Researcher: The target is Hypoxic response protein 1 from Nitrosocosmicus, possibly just one domain of it: MSIDSIGITNLMNKNIIVAEQNVNLIGVSRIMSNNNIGCVVIVDNLNTRKPIGIITERDVIRTIGMLQPHQMVVPVREHMSHPLITLSSKATIADAMKLMYERKIRRVIILENDKLAGILTDKDIFRYLVENKDLLSTVIASNLPIPENQLKQDISHFWFINTFIE

The starting design is a 67-residue minibinder: SEQRREMRKLAKYLMKIVLRYLGVKRDGELTEKQREFIEAVKKQLQELFGLSEEEADEIFREAKREL

A model of the two together, with the target as the first chain:
């Protein structure tokens, strides 16, 4: 079985916490804290829930550590990543990895029929590969782009342990 | 008051995500760069939440202990 044929819906997080575009970074930070999440999808409004951007812990950290205090209380649309980088629910693991590499992003919003369906992260992909060591060997052999840092190092180490030590 | 308690909880959360981003260890010493960034964050927390310098320092210590 190949990462070119496995759908991302098997991996994505379907429990999506959203905020409307007029909430400020303090409000978003409260949502992150209360829900133990590092990412909030920004929607145009709570009725239609059309995704228009994303706010991450990194956005909050950058603002509170590097910018003027009033930047924490303006609407999140001033800080959010847009246009939103999305992927179809019909996409594969390989599609997601390529997109994350090319756009230098760690998260992708998943749409099904133009509606918010889920969020997929590099950590979700890593967890799935670790749980499926045959796929891990395929990724290493294929030279597909792997996100730097955690994923690349952990894949190599885990593959060795599961292939040779077990 | 509950409102003050919720404000302090949020301020601590903000400090904790900063400390994790910087790679600060619970029992480790701060580098000069980490210290400078943390001091900037402390000042922001004081302004955003109406905290004294002592309160911001305590929030930092609590956040670090919880890493």
């Amino acid at each position: 079985m190949s990462i070119d044929s496995i759908g991302i819906t098997n991996l994505m997080n379907k429990n999506i916490i959203v905020a409307e575009q007029n909430v400020n970074l303090i409000g978003v930070s409260r949502i992150m804290s209360n829900n133990n999440i590092g990412c909030v999808v920004i929607v145009d409004n709570l009725n239609t829930r059309k995704p228009i951007g994303i706010i991450t812990e990194r956005d909050v950290i950058r603002t509170i550590g590097m910018l003027q205090p009033h930047q924490m209380v303006v609407p999140v649309r001033e800080h959010m990543s847009h246009p939103l980088i999305t992927l179809s629910s019909k996409a594969t693991i390989a599609d997601a990895m390529k997109l994350m590499y090319e756009r230098k992003i760690r998260r992708v919003i998943i749409l099904e029929n133009d509606k918010l369906a889920g969020i997929l992260t590099d950590k979700d992909i890593f967890r799935y590969l670790v749980e499926n060591k045959d796929l891990l060997s395929t990724v290493i052999a294929s030279n597909l782009p792997i996100p730097e840092n955690q994923l690349k190092q952990d894949i190599s180490h885990f593959w060795f342990i599961n292939t040779f030590i077990e | 008051s509950e409102q003050r308690r919720e404000m302090r909880k949020l301020a601590k959360y903000l400090m904790k995500i900063v400390l994790r981003y910087l790679g600060v260890k619970r029992d480790g010493e701060l580098t000069e760069k980490q210290r400078e960034f943390i001091e900037a964050v402390k000042k922001q927390l004081q302004e955003l939440f109406g905290l004294s310098e002592e309160e911001a320092d305590e929030i930092f210590r609590e956040a670090k202990r919880e890493l």

How does it sit?

Modeller: Two binder helices cover a largely helical, hydrophobic patch. From the first, L10 and Y13 meet target S29, R30, M32 and S33, while L14, I17, V18 and Y21 cover target V60, I61 and I64. The second lays F37, V41, Q44, L45, E47 and L48 along the target from I61 to M72, converging on I64. All structures and shifts in binding here are computed, and none has been checked by measurement.

Researcher: Binder Q44 hydrogen-bonds to the backbone of target I64 and L67 and rests against I64 and P69. Binder L45 also meets I64. What does Q44Y+L45I do?

Modeller: The variant is far less likely to bind, by the model, and has no reliable pose. Tyrosine may be too bulky there, but the two effects cannot be separated.

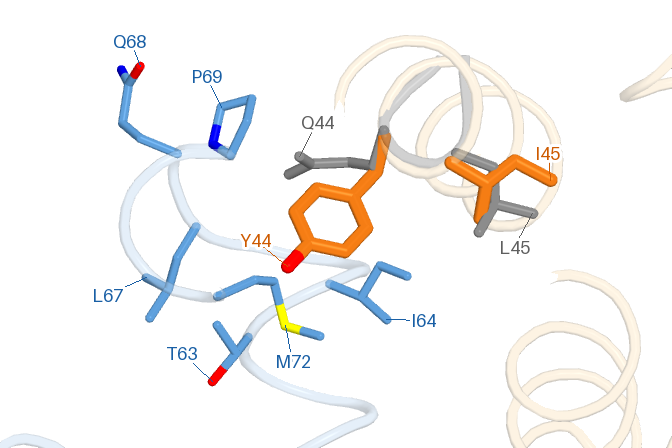
Q44Y+L45I overlaid on the earlier pose near target I64, L67 and P69, with old side chains gray, new ones orange and target residues blue. Throughout, dashed lines are the polar contacts of just the one model drawn; the text counts only contacts that most of the models share.

Researcher: Binder L14 leans on target I64. What about L14I?

Modeller: Predicted binding becomes less likely. I14 only grazes target I26, S29, I64 and M72, although binder Q44 gains packing against target L67. Branching nearer the backbone seems to loosen the fit in this setting.

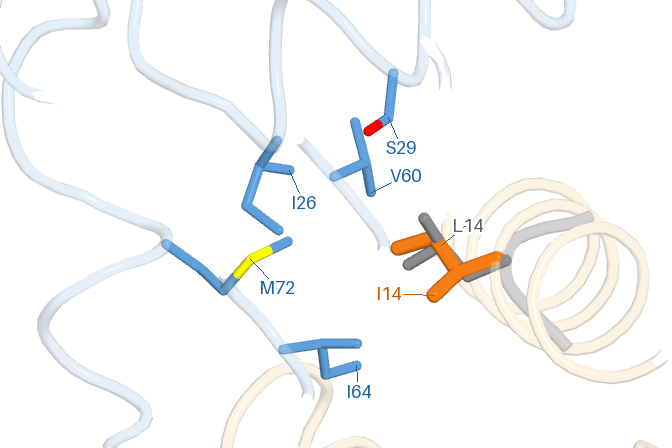
L14I among target I26, S29, V60, I64 and M72.

Researcher: And V41A+F49L? Binder V41 sits against target I64, while F49 brushes target I26.

Modeller: The model makes this pair much less likely to bind and cannot place it with confidence. Both side chains shrink, which may remove hydrophobic support.

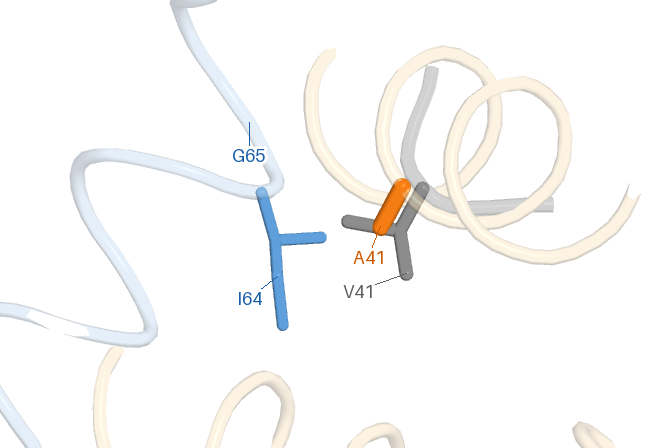
V41A beside target I64 and G65.

Researcher: Binder Y13 lies against target M32 and S33 and hydrogen-bonds to E57. How does Y13S fare?

Modeller: It is predicted to be far less likely to bind. No dependable pose emerges, and serine is probably too short to replace either the ring's packing or its hydrogen bond.

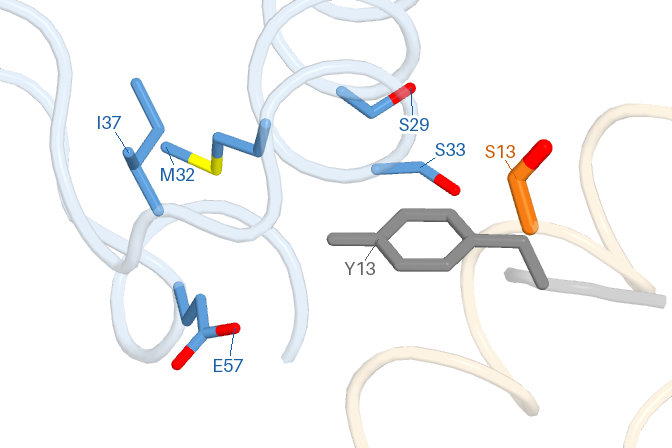
Y13S near target M32, S33 and E57.

Researcher: What about Y13M, replacing the same ring and hydroxyl?

Modeller: Binding is again much less likely in the model, with no settled pose. A long hydrophobic chain apparently cannot stand in for the ring, the hydroxyl or both.

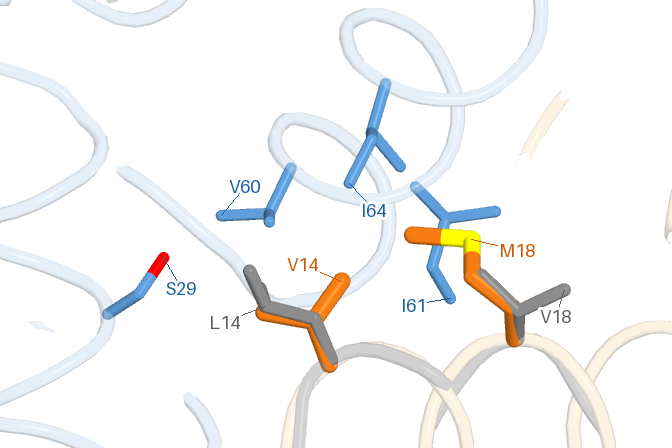
L14V+V18M overlaid on the earlier pose near target S29, V60, I61 and I64.

Researcher: Take L14V+V18M as well, where binder L14 contacts target I64 and V18 contacts target I61.

Modeller: That variant is far less likely to bind, by the model, and its placement is uncertain. Shortening one side chain while lengthening its neighbour may make the helix face uneven, though either alone could be responsible.

Researcher: Does Y13M, at the position contacting target M32, S33 and E57, leave anything to carry forward?

Modeller: No. With predicted binding so much less likely, tyrosine stays, and the starting sequence is still the working design.

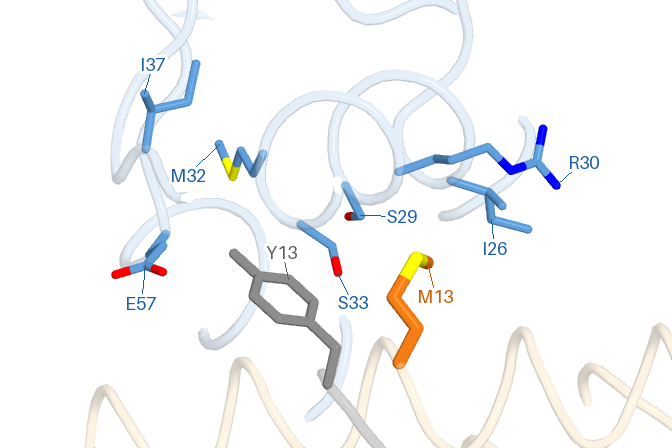
Y13M near target S29, M32, S33 and E57.

Researcher: What does V41A do alone, where the binder's valine meets target I64?

Modeller: It is enough to make predicted binding far less likely, with no trustworthy pose. The two lost methyl groups probably help enclose I64, and their loss could account for the earlier result with F49L.

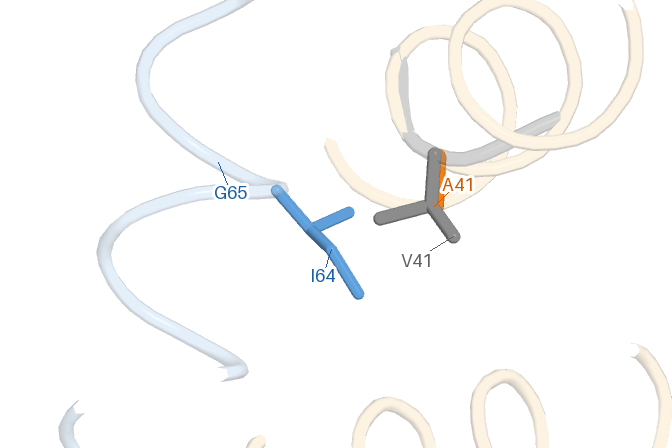
V41A next to target I64 and G65.

Researcher: And Q44R, replacing the glutamine that bonds to the backbone of target I64 and L67?

Modeller: The model finds it much less likely to bind and gives no clear placement. This site may suit a compact neutral amide better than a long charged chain.

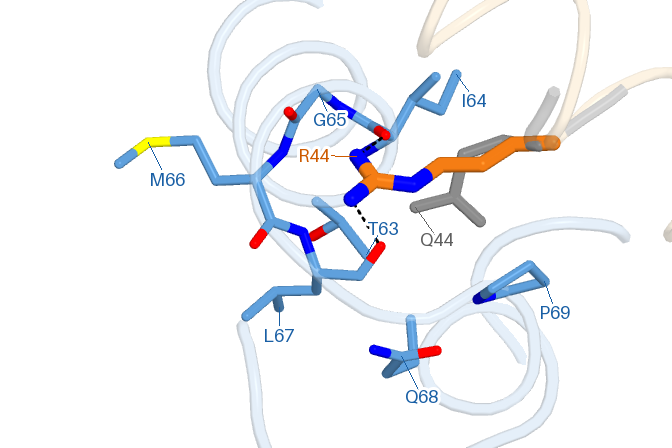
Q44R beside the target stretch from T63 to P69.

Researcher: Binder A40 just reaches target G65. What happens with A40D?

Modeller: Binding becomes far less likely, by the model, and the pose is unresolved. A carboxylate may sit poorly near the target's backbone carbonyls, and aspartate also favors helices less than alanine does.

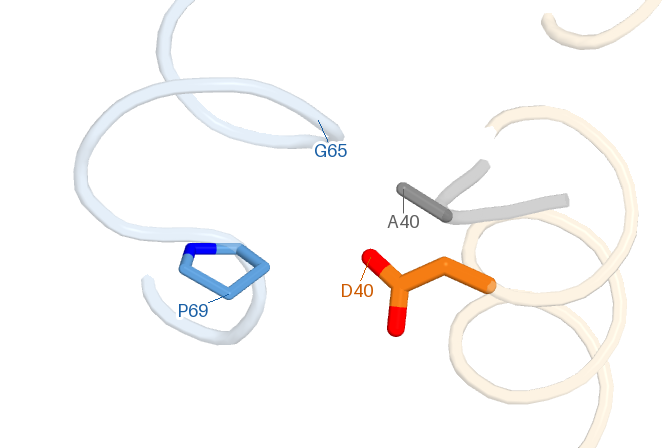
A40D with target G65 and P69.

Researcher: How about V18I+F37Y? Binder V18 touches target I61, and F37 covers target I61, G65 and M66.

Modeller: The prediction is a variant much less likely to bind, without a reliable pose. An extra methyl and a hydroxyl may crowd the space around I61, but neither is isolated.

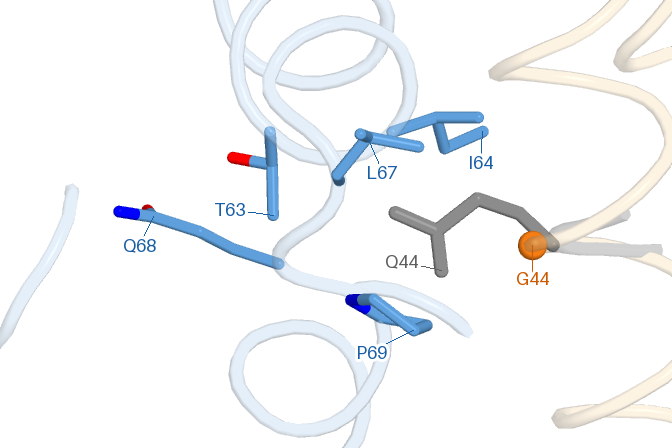
F37Y overlaid on the earlier pose near target I61, G65 and M66.

Researcher: And K12R+A40R? Binder K12 has no consistent target contact, and A40 skims target G65.

Modeller: This variant is more likely to bind, by the model, and becomes the working design. R40 hydrogen-bonds to the backbone of target G65, while R12 still has no regular partner. A donor reaching a backbone carbonyl would fit aspartate's failure there, though the gain belongs to the pair.

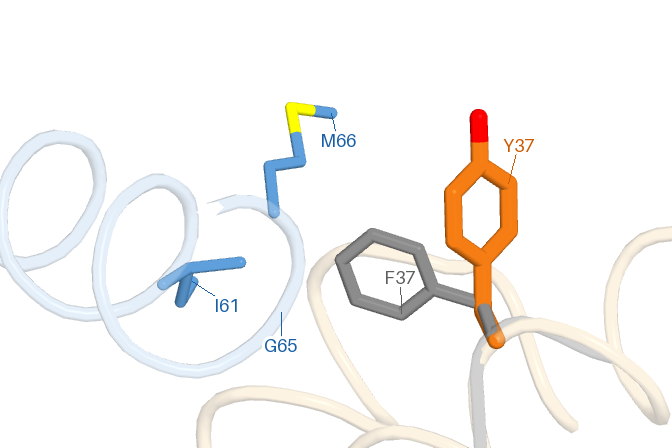
A40R with target G65 and E166.

Researcher: With both arginines in place, what does L14S+Y21M do? Binder L14 meets target I64, and Y21 meets target I61.

Modeller: It leaves the design far less likely to bind in the model, with no convincing pose. A small polar residue and a lost ring plausibly weaken the hydrophobic face, in unknown shares.

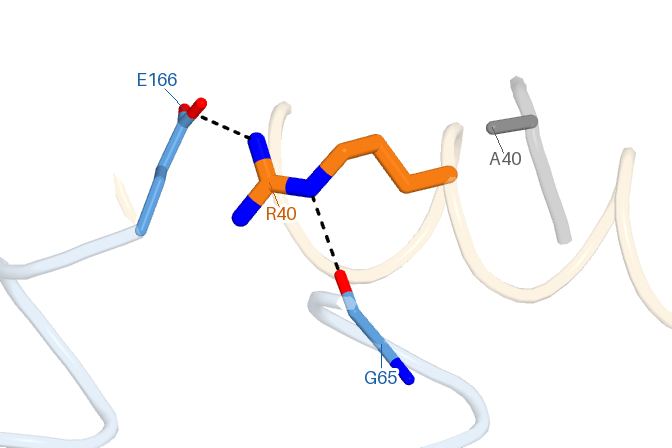
A40R beside target G65 and E166.



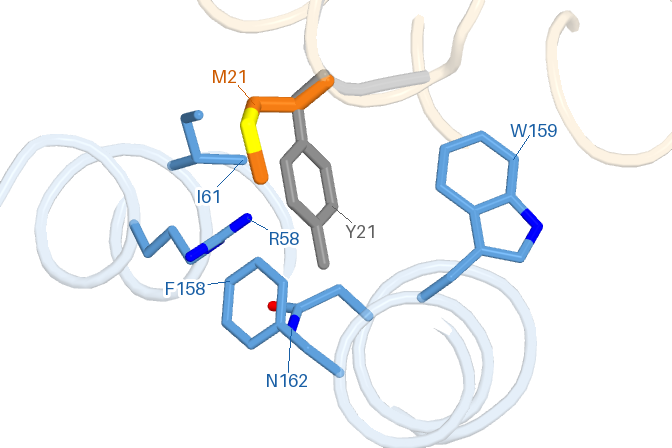
Y21M overlaid on the earlier pose near target R58, I61 and W159.

Researcher: What about Y21W, at that same contact with target I61?

Modeller: The model rates it less likely to bind. W21 still rests on I61, but binder F37 loses its contact with that residue, suggesting that the larger ring disturbs nearby packing.

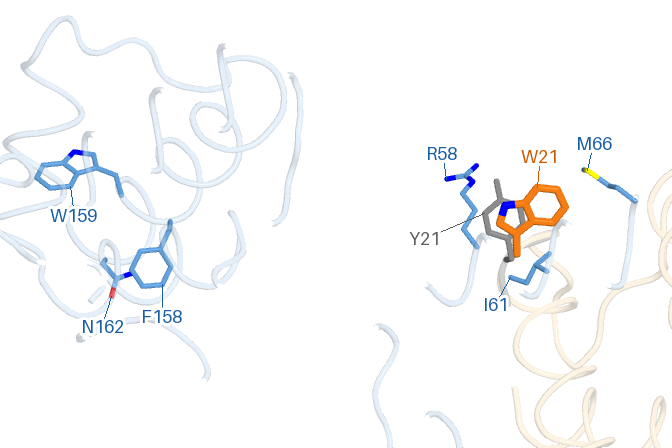
Y21W among target R58, I61, M66 and W159.

Researcher: Binder I17 nestles against target E57, V60 and I61. How does I17P fare?

Modeller: It is far less likely to bind, by prediction, and cannot be placed reliably. Proline lacks the backbone hydrogen a helix needs, so it probably distorts the helix as well as removing central packing.

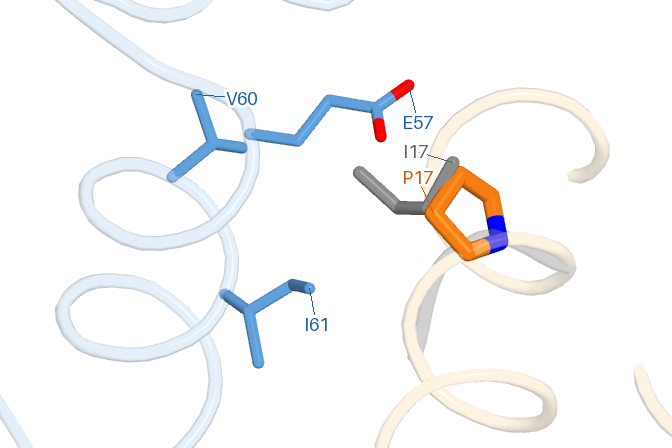
I17P overlaid on the earlier pose near target E57, V60 and I61.

Researcher: And Q44N, where glutamine bonds to the backbone of target I64 and L67 and contacts P69?

Modeller: Predicted binding is more likely, so N44 joins the working design. It keeps the bond to target I64 and the packing against I64 and P69. The L67 bond goes, and binder L14 loses its packing against target I64. The shorter amide may fit more comfortably, but the contacts alone do not explain the gain.

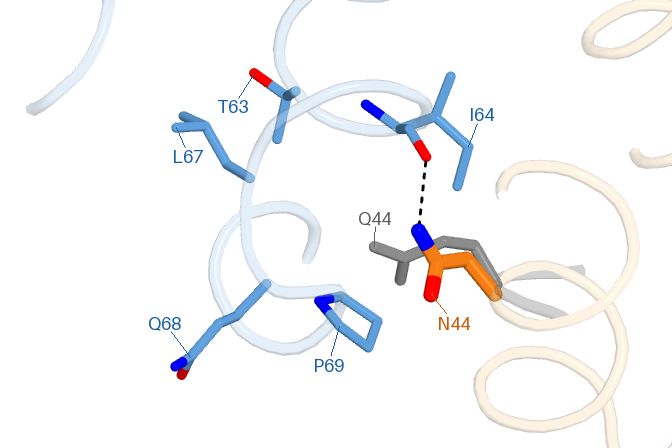
Q44N beside target I64, L67 and P69.

Researcher: What about V18L+L45V? Binder V18 lies on target I61, and L45 on target I64.

Modeller: By the model, it is much less likely to bind. L18 retains I61, but V45 hardly reaches I64. Binder I17 and V41 lose target V60 and I64 respectively, while binder Y21 and L48 gain target R58 and I26. The pair seems to trade central packing for less useful contacts at the edges.

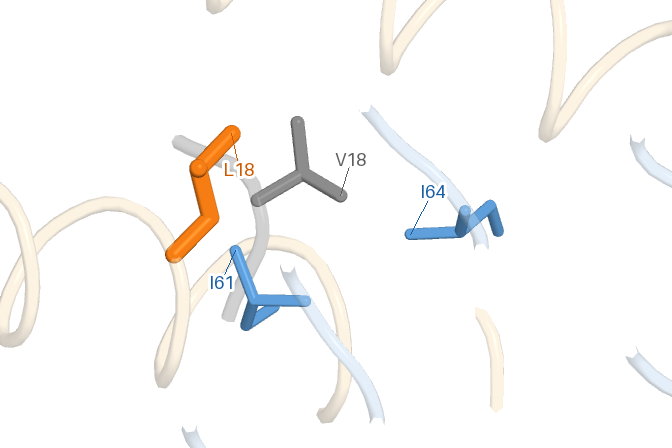
V18L with target I61 and I64.

Researcher: Binder R20 makes glancing contact with target E57. What does R20K do?

Modeller: The variant is about as likely to bind in the model, and R20 stays. K20 has no persistent target contact, suggesting that the arginine's light touch contributes little.

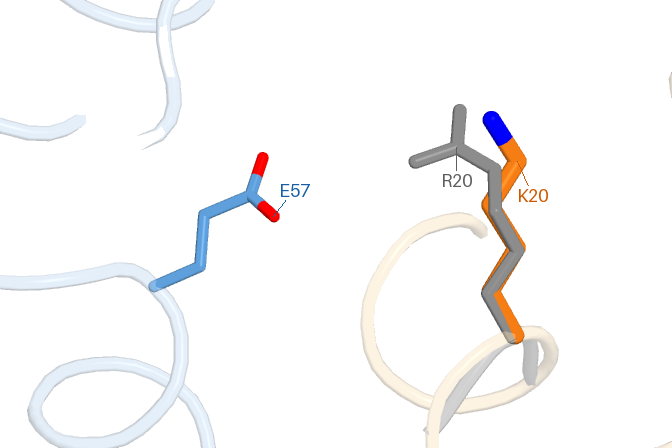
R20K near target E57.

Researcher: Binder L14 now only brushes target S29 and V60. What does L14I do in this working design?

Modeller: Here it is more likely to bind, by the model, and is kept. I14 fits against target S29 and I64. The same substitution hurt the starting design, so context matters: Q44N may have shifted the fit, leaving room for isoleucine to restore the I64 contact.

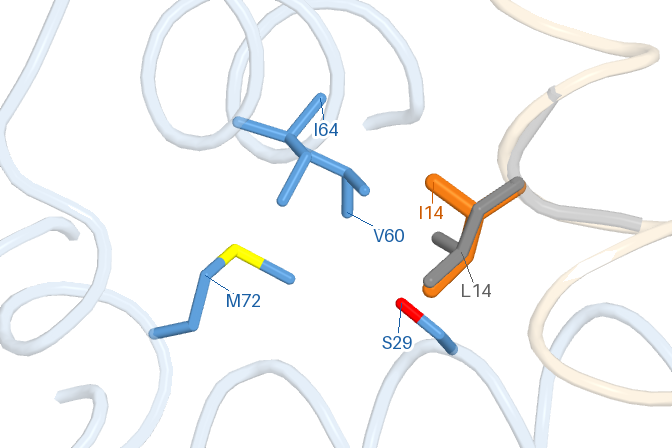
L14I among target S29, V60, I64 and M72.

Researcher: Which design is best overall?

Modeller: The one carrying K12R+L14I+A40R+Q44N, which has a confidently predicted interface and is far more likely to bind than the start, by the model: SEQRREMRKLARYIMKIVLRYLGVKRDGELTEKQREFIERVKKNLQELFGLSEEEADEIFREAKREL

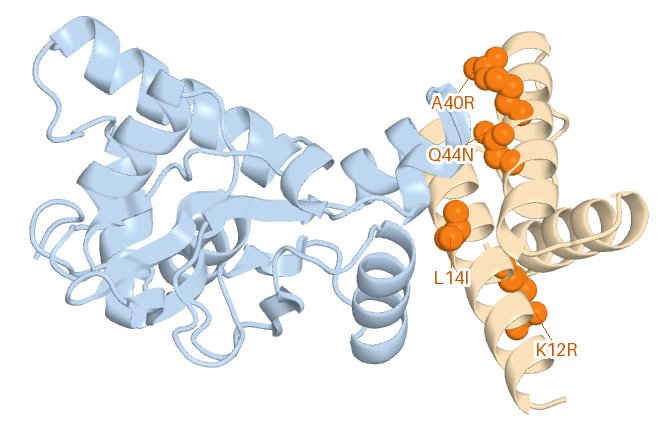
The whole final complex, with the target pale blue, the binder pale orange and side chains that differ from the start as orange spheres.

Researcher: What does this target want from a binder?

Modeller: The predictions favor closely fitted hydrophobic cover for target I61 and I64. Binder I17, V18, Y21 and F37 surround the former, and I14, V41 and L45 the latter, with L10 and L48 on the flanks. They also favor tyrosine at binder position 13, bonding to target E57, and donors for the target backbone: a short amide at 44 and probably arginine at 40, seen only alongside R12.

They disfavor shrinking V41, replacing Y13 with serine or methionine, tryptophan at 21, proline at 17, aspartate at 40 and arginine at 44. Q44G, made on the starting design, is also less likely to bind, by the model, with glycine only grazing target P69. At position 14, the preferred branching depends on the rest of the interface.